# Substitutions in a nanobody designed against GabR

The target was GabR, a transcriptional regulator from Pseudomonadota, and the sequence used may cover only one domain of it.

Target sequence: MRSLVGDLVLVRLQEERDPLLHKRLYNALRRAILDGSLAPQSRLPPSRDLAGELGVSRNTILTTYEQLLAEGYVVSRRGSGTFVAQNRP

Starting nanobody (VHH, 126 residues): EVQLVESGGGLVQAGGSLRLFCAASGFTFSVYAFAWLRQAPGKRREWVADIDNNGDTLYADSVKDRFTISRDNAKNTVSLQMNSLKPEDTAIYFCARFLPDGGGGGYYSDDDFDYWGQGTQVTVSS

Backbone model:
Amino acid sequence: MRSLVGDLVLVRLQEERDPLLHKRLYNALRRAILDGSLAPQSRLPPSRDLAGELGVSRNTILTTYEQLLAEGYVVSRRGSGTFVAQNRP
Amino acid sequence: EVQLVESGGGLVQAGGSLRLFCAASGFTFSVYAFAWLRQAPGKRREWVADIDNNGDTLYADSVKDRFTISRDNAKNTVSLQMNSLKPEDTAIYFCARFLPDGGGGGYYSDDDFDYWGQGTQVTVSS
């Protein structure tokens, strides 16, 4: 069974055209954050879980999460997970 | 390409000190957490310490107050200062990275670490 985030990503991926999967995933999540579909402080699934939900490699999710973290769309807290940032970049 | 390269291992007498280094390249260092793990001959790999992306540290009870993990985001390095070394600290020491997305504090599976160094040998003689 997929999380709400996994379901949202699958729908949004259909709208993305970049040939690179990790960029499509990044844009899908970034747009969901920017339009409020993923509210501030919402928790994203652990990278392993989302990879399983989407049927993609964990490395694809790690590359996506790394970019979101670097750009400030999400924050990570050890032992708690990865969350949508309170303030958008 | 992602690389983690450990160094600083060697032979030391009990009570002595060593400092290990882990040099990182090929990724955004500052967003990752890092751990030191060790594997003694004939034993399972065990978590020793970790440091998250905010600099917060946790230690295994067996090394608390003797070992100090640190990171330098400007140099892309992680260090492990090991003081008051004991023969039971003899092991291969590995540096590993993880996103802090639910793991931490020695309660990882091996799959929580997405990249590992090749390790550096520490041998503590009595």

The site combined a helical face of GabR (L62, Y65, E66, L69 and A70), a basic patch (R48 and R58, near P46 and S47), and the strands and loop from S76 to T82, which carried R78. Numbering is sequential along each chain and follows no antibody scheme.

Every structure and binding outcome here was computed, and none was measured. Each variant was built on the running best, initially the starting nanobody, and compared with it.

## T57→Q and D101→V

Combining T57→Q in CDR2 with D101→V in CDR3 was predicted to be severely damaging. T57 had only grazed target R78, whereas D101 had rested against target P46 and hydrogen-bonded to the side chain and backbone of S47. Valine's side chain cannot make those bonds, a plausible cause, but the variant had no reliable pose and the two effects could not be separated.

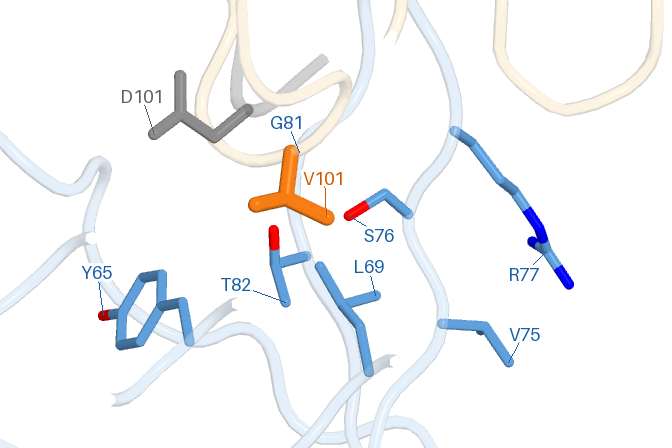
D101→V laid onto the earlier pose near target Y65, S76 and T82, with the old side chain gray, the new one orange and target residues blue. In every panel, a dashed line is a polar contact in that particular model; the discussion ignores those that don't recur across predictions.

## D101→N

With D101→N alone, predicted affinity was far lower. Asparagine is about the size of aspartate and can still hydrogen-bond, yet no convincing complex formed. This suggested that the spot beside target S47 needed the carboxylate itself, for its charge or its paired acceptor oxygens.

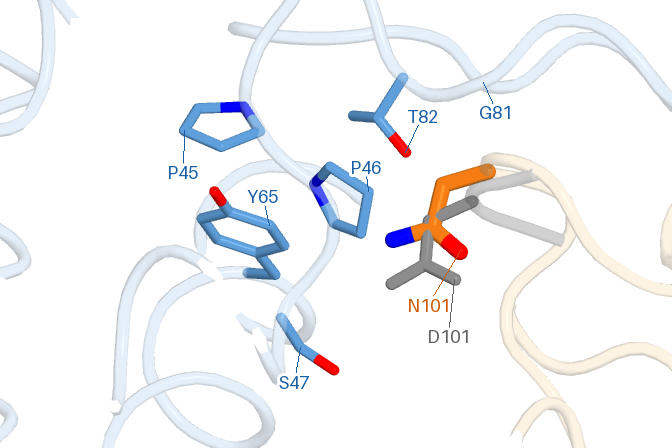
D101→N with target P46, S47 and Y65.

## S109→D

The CDR3 substitution S109→D was predicted to be tolerated, with essentially no change. Serine had made no lasting contact, while aspartate formed a salt bridge with target R48. Exposed ion pairs often gain little over contact with water, and binder D112 already engaged this arginine, which may explain the result. The substitution was not kept.

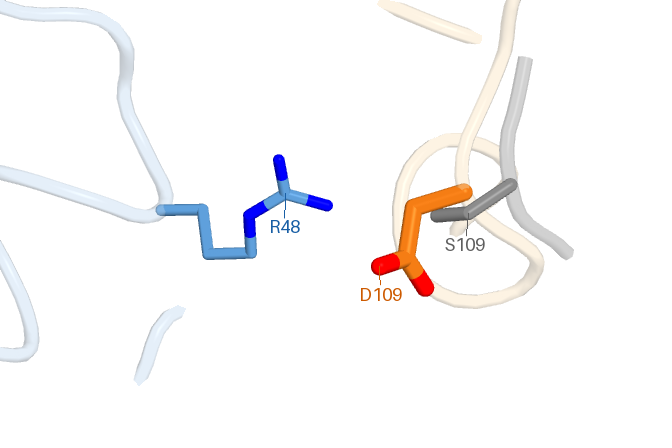
S109→D beside target R48.

## D112→S

Predicted affinity was lower after D112→S in CDR3. Serine could not replace the salt bridge to target R48, and the variant's placement was uncertain. Leaving R48 without an acidic partner was the likely cost. The starting nanobody remained the running best.

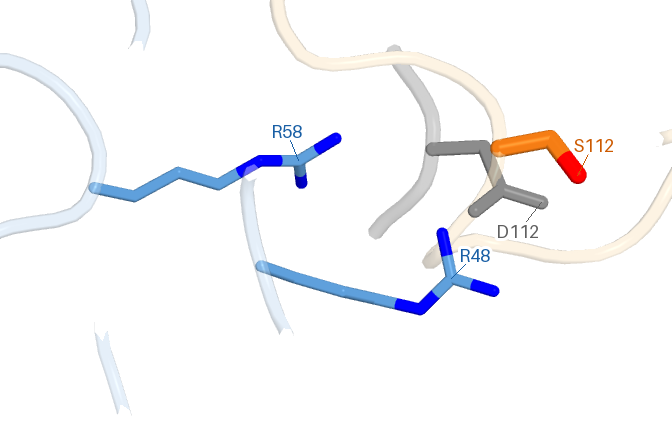
D112→S with target R48 and R58.

## L99→M and G102→D

The CDR3 pair L99→M and G102→D was predicted to be advantageous. Methionine kept leucine's packing against target L62 and L69 but lost Y65. G102 had skimmed target G79 to G81, whereas D102 hydrogen-bonded to S47 and formed a salt bridge with R58. Binder D101 gave up a hydrogen bond to S47 and settled against G81.

Another acid near the basic patch made chemical sense, although neither substitution was tested alone. Both were carried forward.

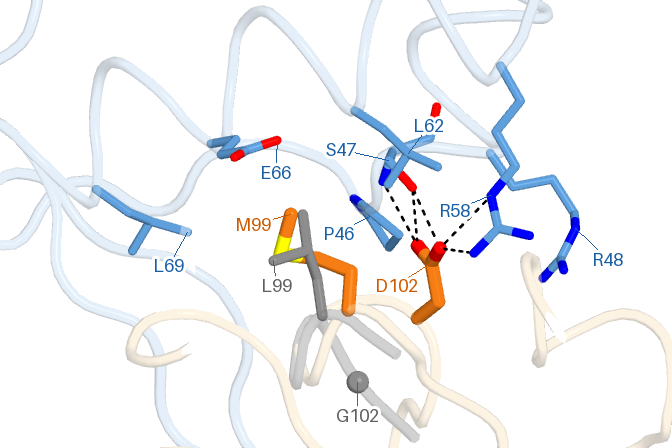
L99→M and G102→D with target S47, R58, L62 and L69.

## D52→S and D56→I

In CDR2, D52→S with D56→I gave much lower predicted affinity. D52 had lain against target R78 and formed a salt bridge with it, while D56 had bonded to it through the backbone. No dependable pose emerged, but stripping two acids from around an arginine probably weakened the attraction.

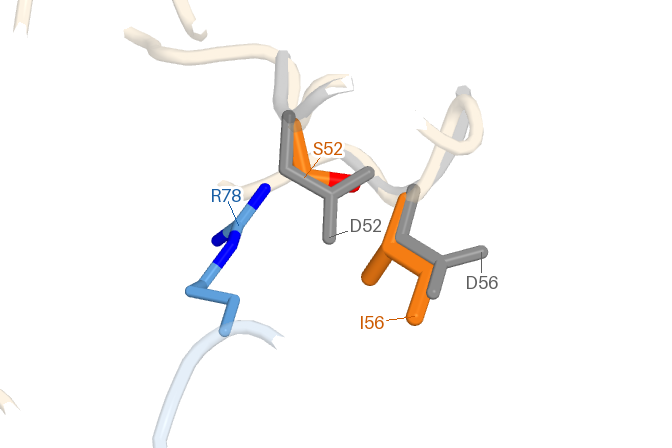
D52→S and D56→I laid onto the earlier pose around target R78.

## P100→L

Predicted affinity was higher with P100→L in CDR3. Proline had only brushed target S76 and R78. Leucine packed against R78, and its backbone hydrogen-bonded to S76 and T82. Nearby, binder M99 gained target Y65 and E66, D101 traded its G81 contact for a renewed bond to S47, and D102 lost its S47 bonds.

Replacing proline frees a backbone NH and relaxes the loop's geometry, so both backbone and side chain may have helped. This variant became the running best.

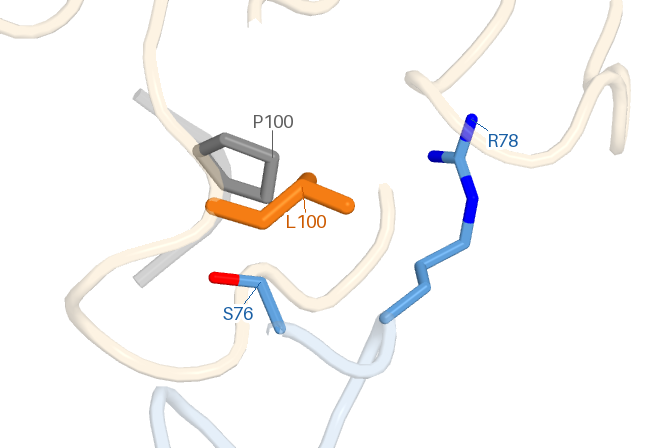
P100→L with target S76 and R78.

## Y107→D

Y107→D in CDR3 was predicted to be highly damaging. The tyrosine had no persistent target contact and the variant could not be placed reliably, so the contacts did not explain the loss. A role in supporting the loop's shape was one possibility.

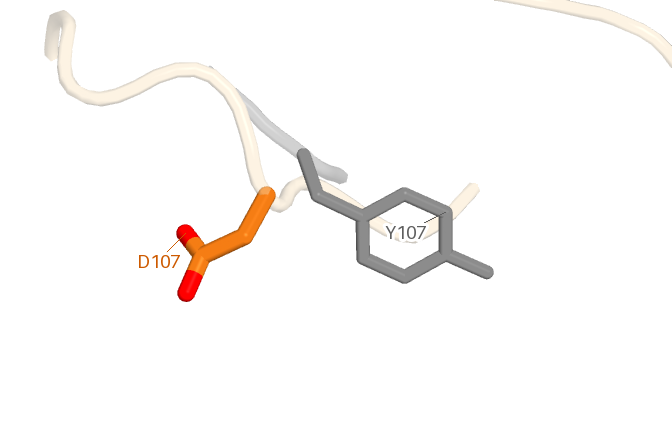
Y107→D, with no target residue near enough to draw.

## G105→R, S109→D and D112→Y

Together, the CDR3 substitutions G105→R, S109→D and D112→Y were predicted to be advantageous. The salt bridge to target R48 passed from binder position 112 to D109, leaving Y112 only lightly touching R48 and R58. Position 105 made no stable contact before or after. Binder Y108 lost a hydrogen bond to target R78, and D111 lost its backbone bond to R48.

These contacts did not clearly account for the gain. All three substitutions entered the running best.

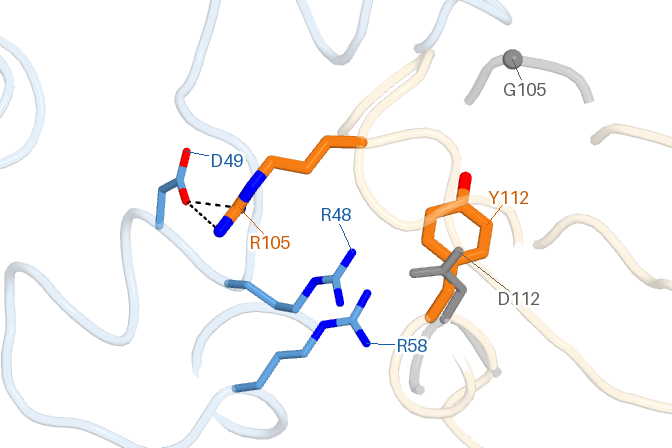
D112→Y and G105→R with target R48, D49 and R58.

## Y112→D

The reversion Y112→D left predicted affinity about the same. It restored a salt bridge to target R48 in place of tyrosine's glancing contact. Tyrosine therefore seemed unnecessary for the preceding gain, and another acid appeared redundant once binder D109 was present. The running best kept Y112.

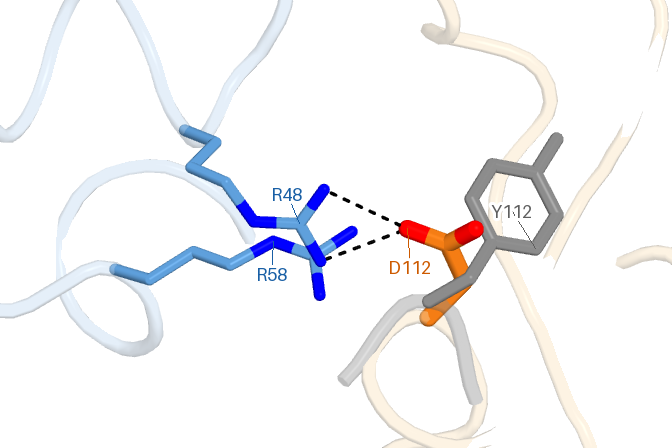
Y112→D with target R48 and R58.

## L58→H and M99→I

Pairing L58→H in CDR2 with M99→I in CDR3 made predicted affinity far lower. L58 had leaned on target R78, and M99 had spanned L62, Y65, E66 and L69. Beta-branched isoleucine may have fitted that helix less well than flexible methionine, but without a trustworthy pose or separate tests, histidine could equally have been responsible.

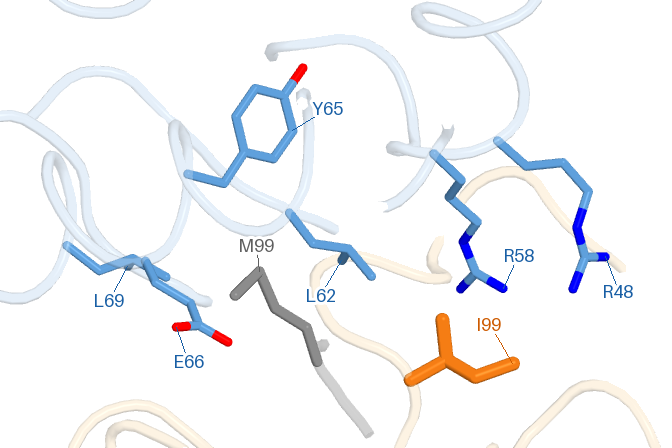
M99→I with target L62, Y65, E66 and L69.

## L100→G

On its own, L100→G was predicted to be very damaging. Leucine had packed against target S76 and R78 while its backbone bonded to T82, and the glycine variant found no well-defined pose. Since glycine also has a backbone NH, side-chain bulk or restraint on the loop apparently mattered too.

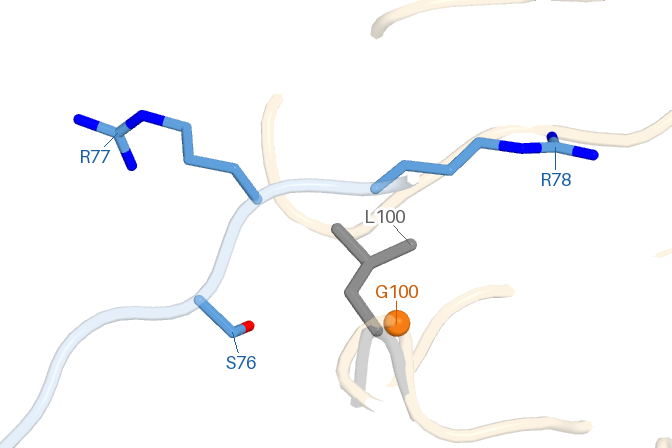
L100→G with target S76, R77 and R78.

## L58→K

L58→K in CDR2 was predicted to be tolerated, with no clear gain or loss. Lysine still packed against target R78, despite bringing a like charge close. Its long aliphatic stem may have stood in for leucine. The running best retained L58.

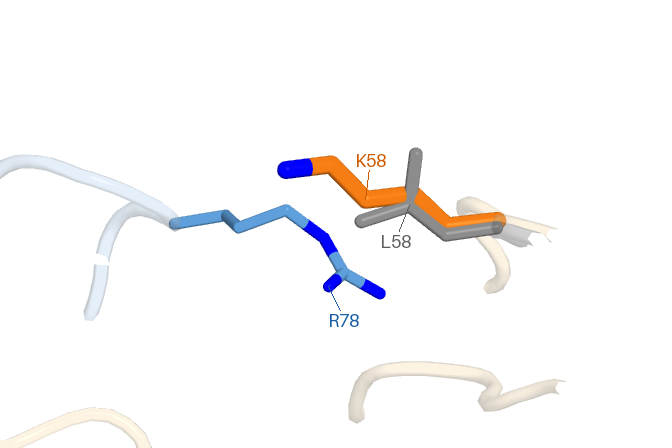
L58→K beside target R78.

## D56→E and L100→A

Much lower predicted affinity followed D56→E with L100→A. E56 lost the backbone hydrogen bond to target R78 and scarcely reached it. A100 made a backbone bond to target S76 but lacked leucine's packing and its bond to T82. Binder D101 also lost a salt bridge to target R58. The result fitted a need for bulk at position 100, though E56 may have contributed.

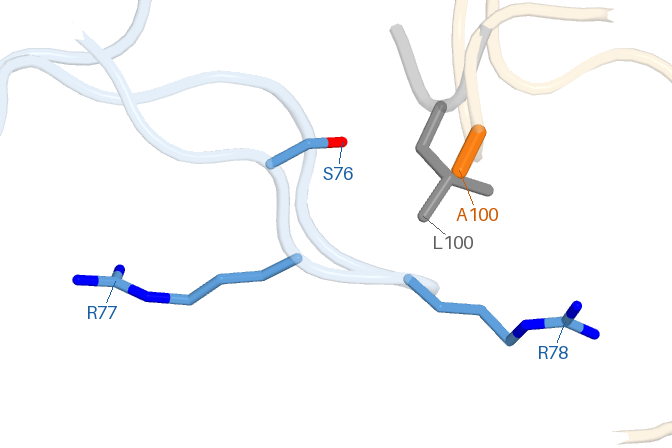
L100→A with target S76, R77 and R78.

## M99→L, L100→P and Y107→D

Two reversions, M99→L and L100→P, combined with Y107→D, were predicted to be strongly damaging. L99 held target L62 and L69 but lost Y65 and E66. P100 still lay against target S76 and R78, without the bond to T82, and position 107 lost its faint contact with R78. The salt bridges from binder D52 to R78 and D101 to R58 also disappeared. Proline at 100 and aspartate at 107 had each been disfavored separately, so both probably contributed.

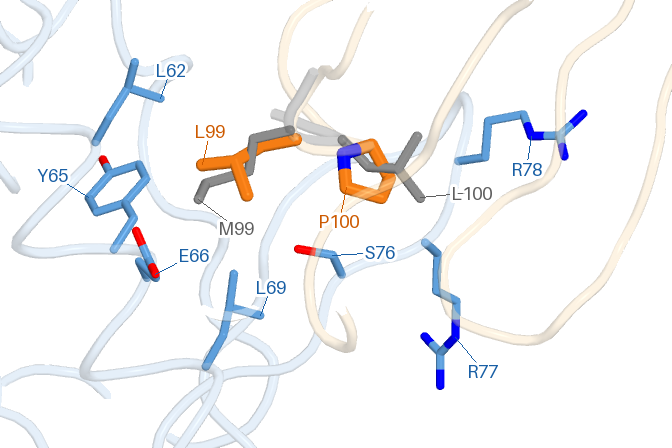
L100→P and M99→L with target L62, L69, S76 and R78.

## D52→S, L58→K and L100→G

Predicted affinity was far lower for D52→S, L58→K and L100→G together. All three original residues had packed against target R78, with D52 adding a salt bridge, and the variant had no credible pose. Given the earlier single substitutions, glycine could have been enough to cause the loss, while the effect of serine remained unresolved.

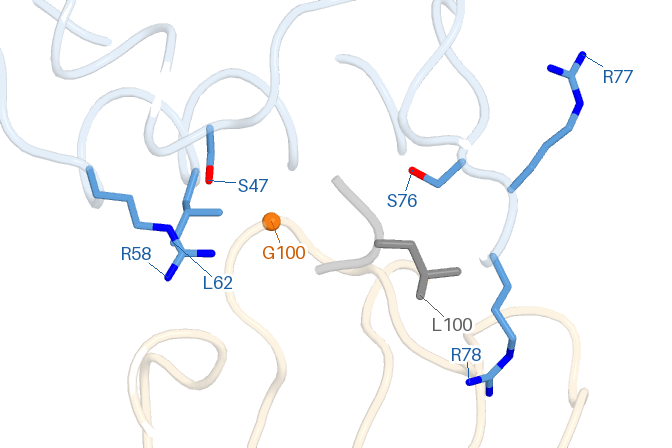
L100→G laid onto the earlier pose near target S76, R77 and R78.

## The final design

The overall best carried L99→M, P100→L, G102→D, G105→R, S109→D and D112→Y, all in CDR3. Its predicted affinity was far higher than that of the start, and its interface was modelled with moderate confidence.

Final sequence: EVQLVESGGGLVQAGGSLRLFCAASGFTFSVYAFAWLRQAPGKRREWVADIDNNGDTLYADSVKDRFTISRDNAKNTVSLQMNSLKPEDTAIYFCARFMLDDGGRGYYDDDYFDYWGQGTQVTVSS

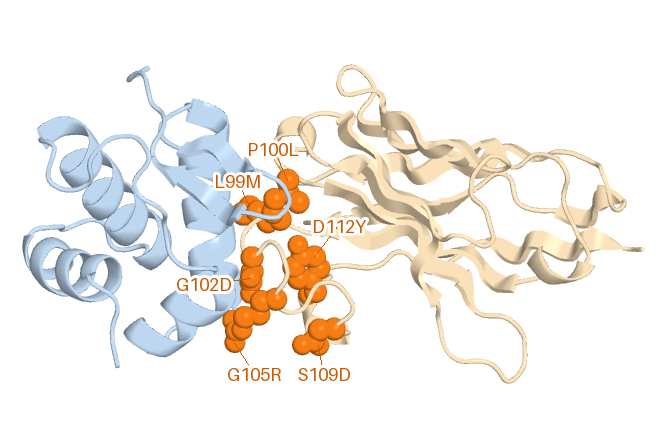
The whole final complex, with the target pale blue, the binder pale orange and side chains that differ from the start as orange spheres.

## What GabR wanted from a binder

The predictions favored hydrophobic side chains followed by acids in CDR3: M99 across the target's L62 to L69 helix, a bulky L100 against S76 and R78, and D101 at S47 and R58. Binder D102 ended up against target P46, with its own contribution unresolved. Target R48 appeared to need an acidic partner, from binder position 109 or 112, with no evident benefit from both.

Around target R78, the models favored CDR2 salt bridges from D50 and D52, a backbone bond from D56, and leucine or lysine packing at 58. In CDR1, T28 and Y32 hydrogen-bonded to target E66 and V31 lay on the same helix, although these residues, like D50, were never varied.

The predictions argued against neutralizing binder D101, putting glycine or proline at 100, or replacing Y107 with aspartate. Alanine at 100, isoleucine at 99, histidine at 58 and replacements for D52 or D56 also warranted caution, though they were only tested in combinations.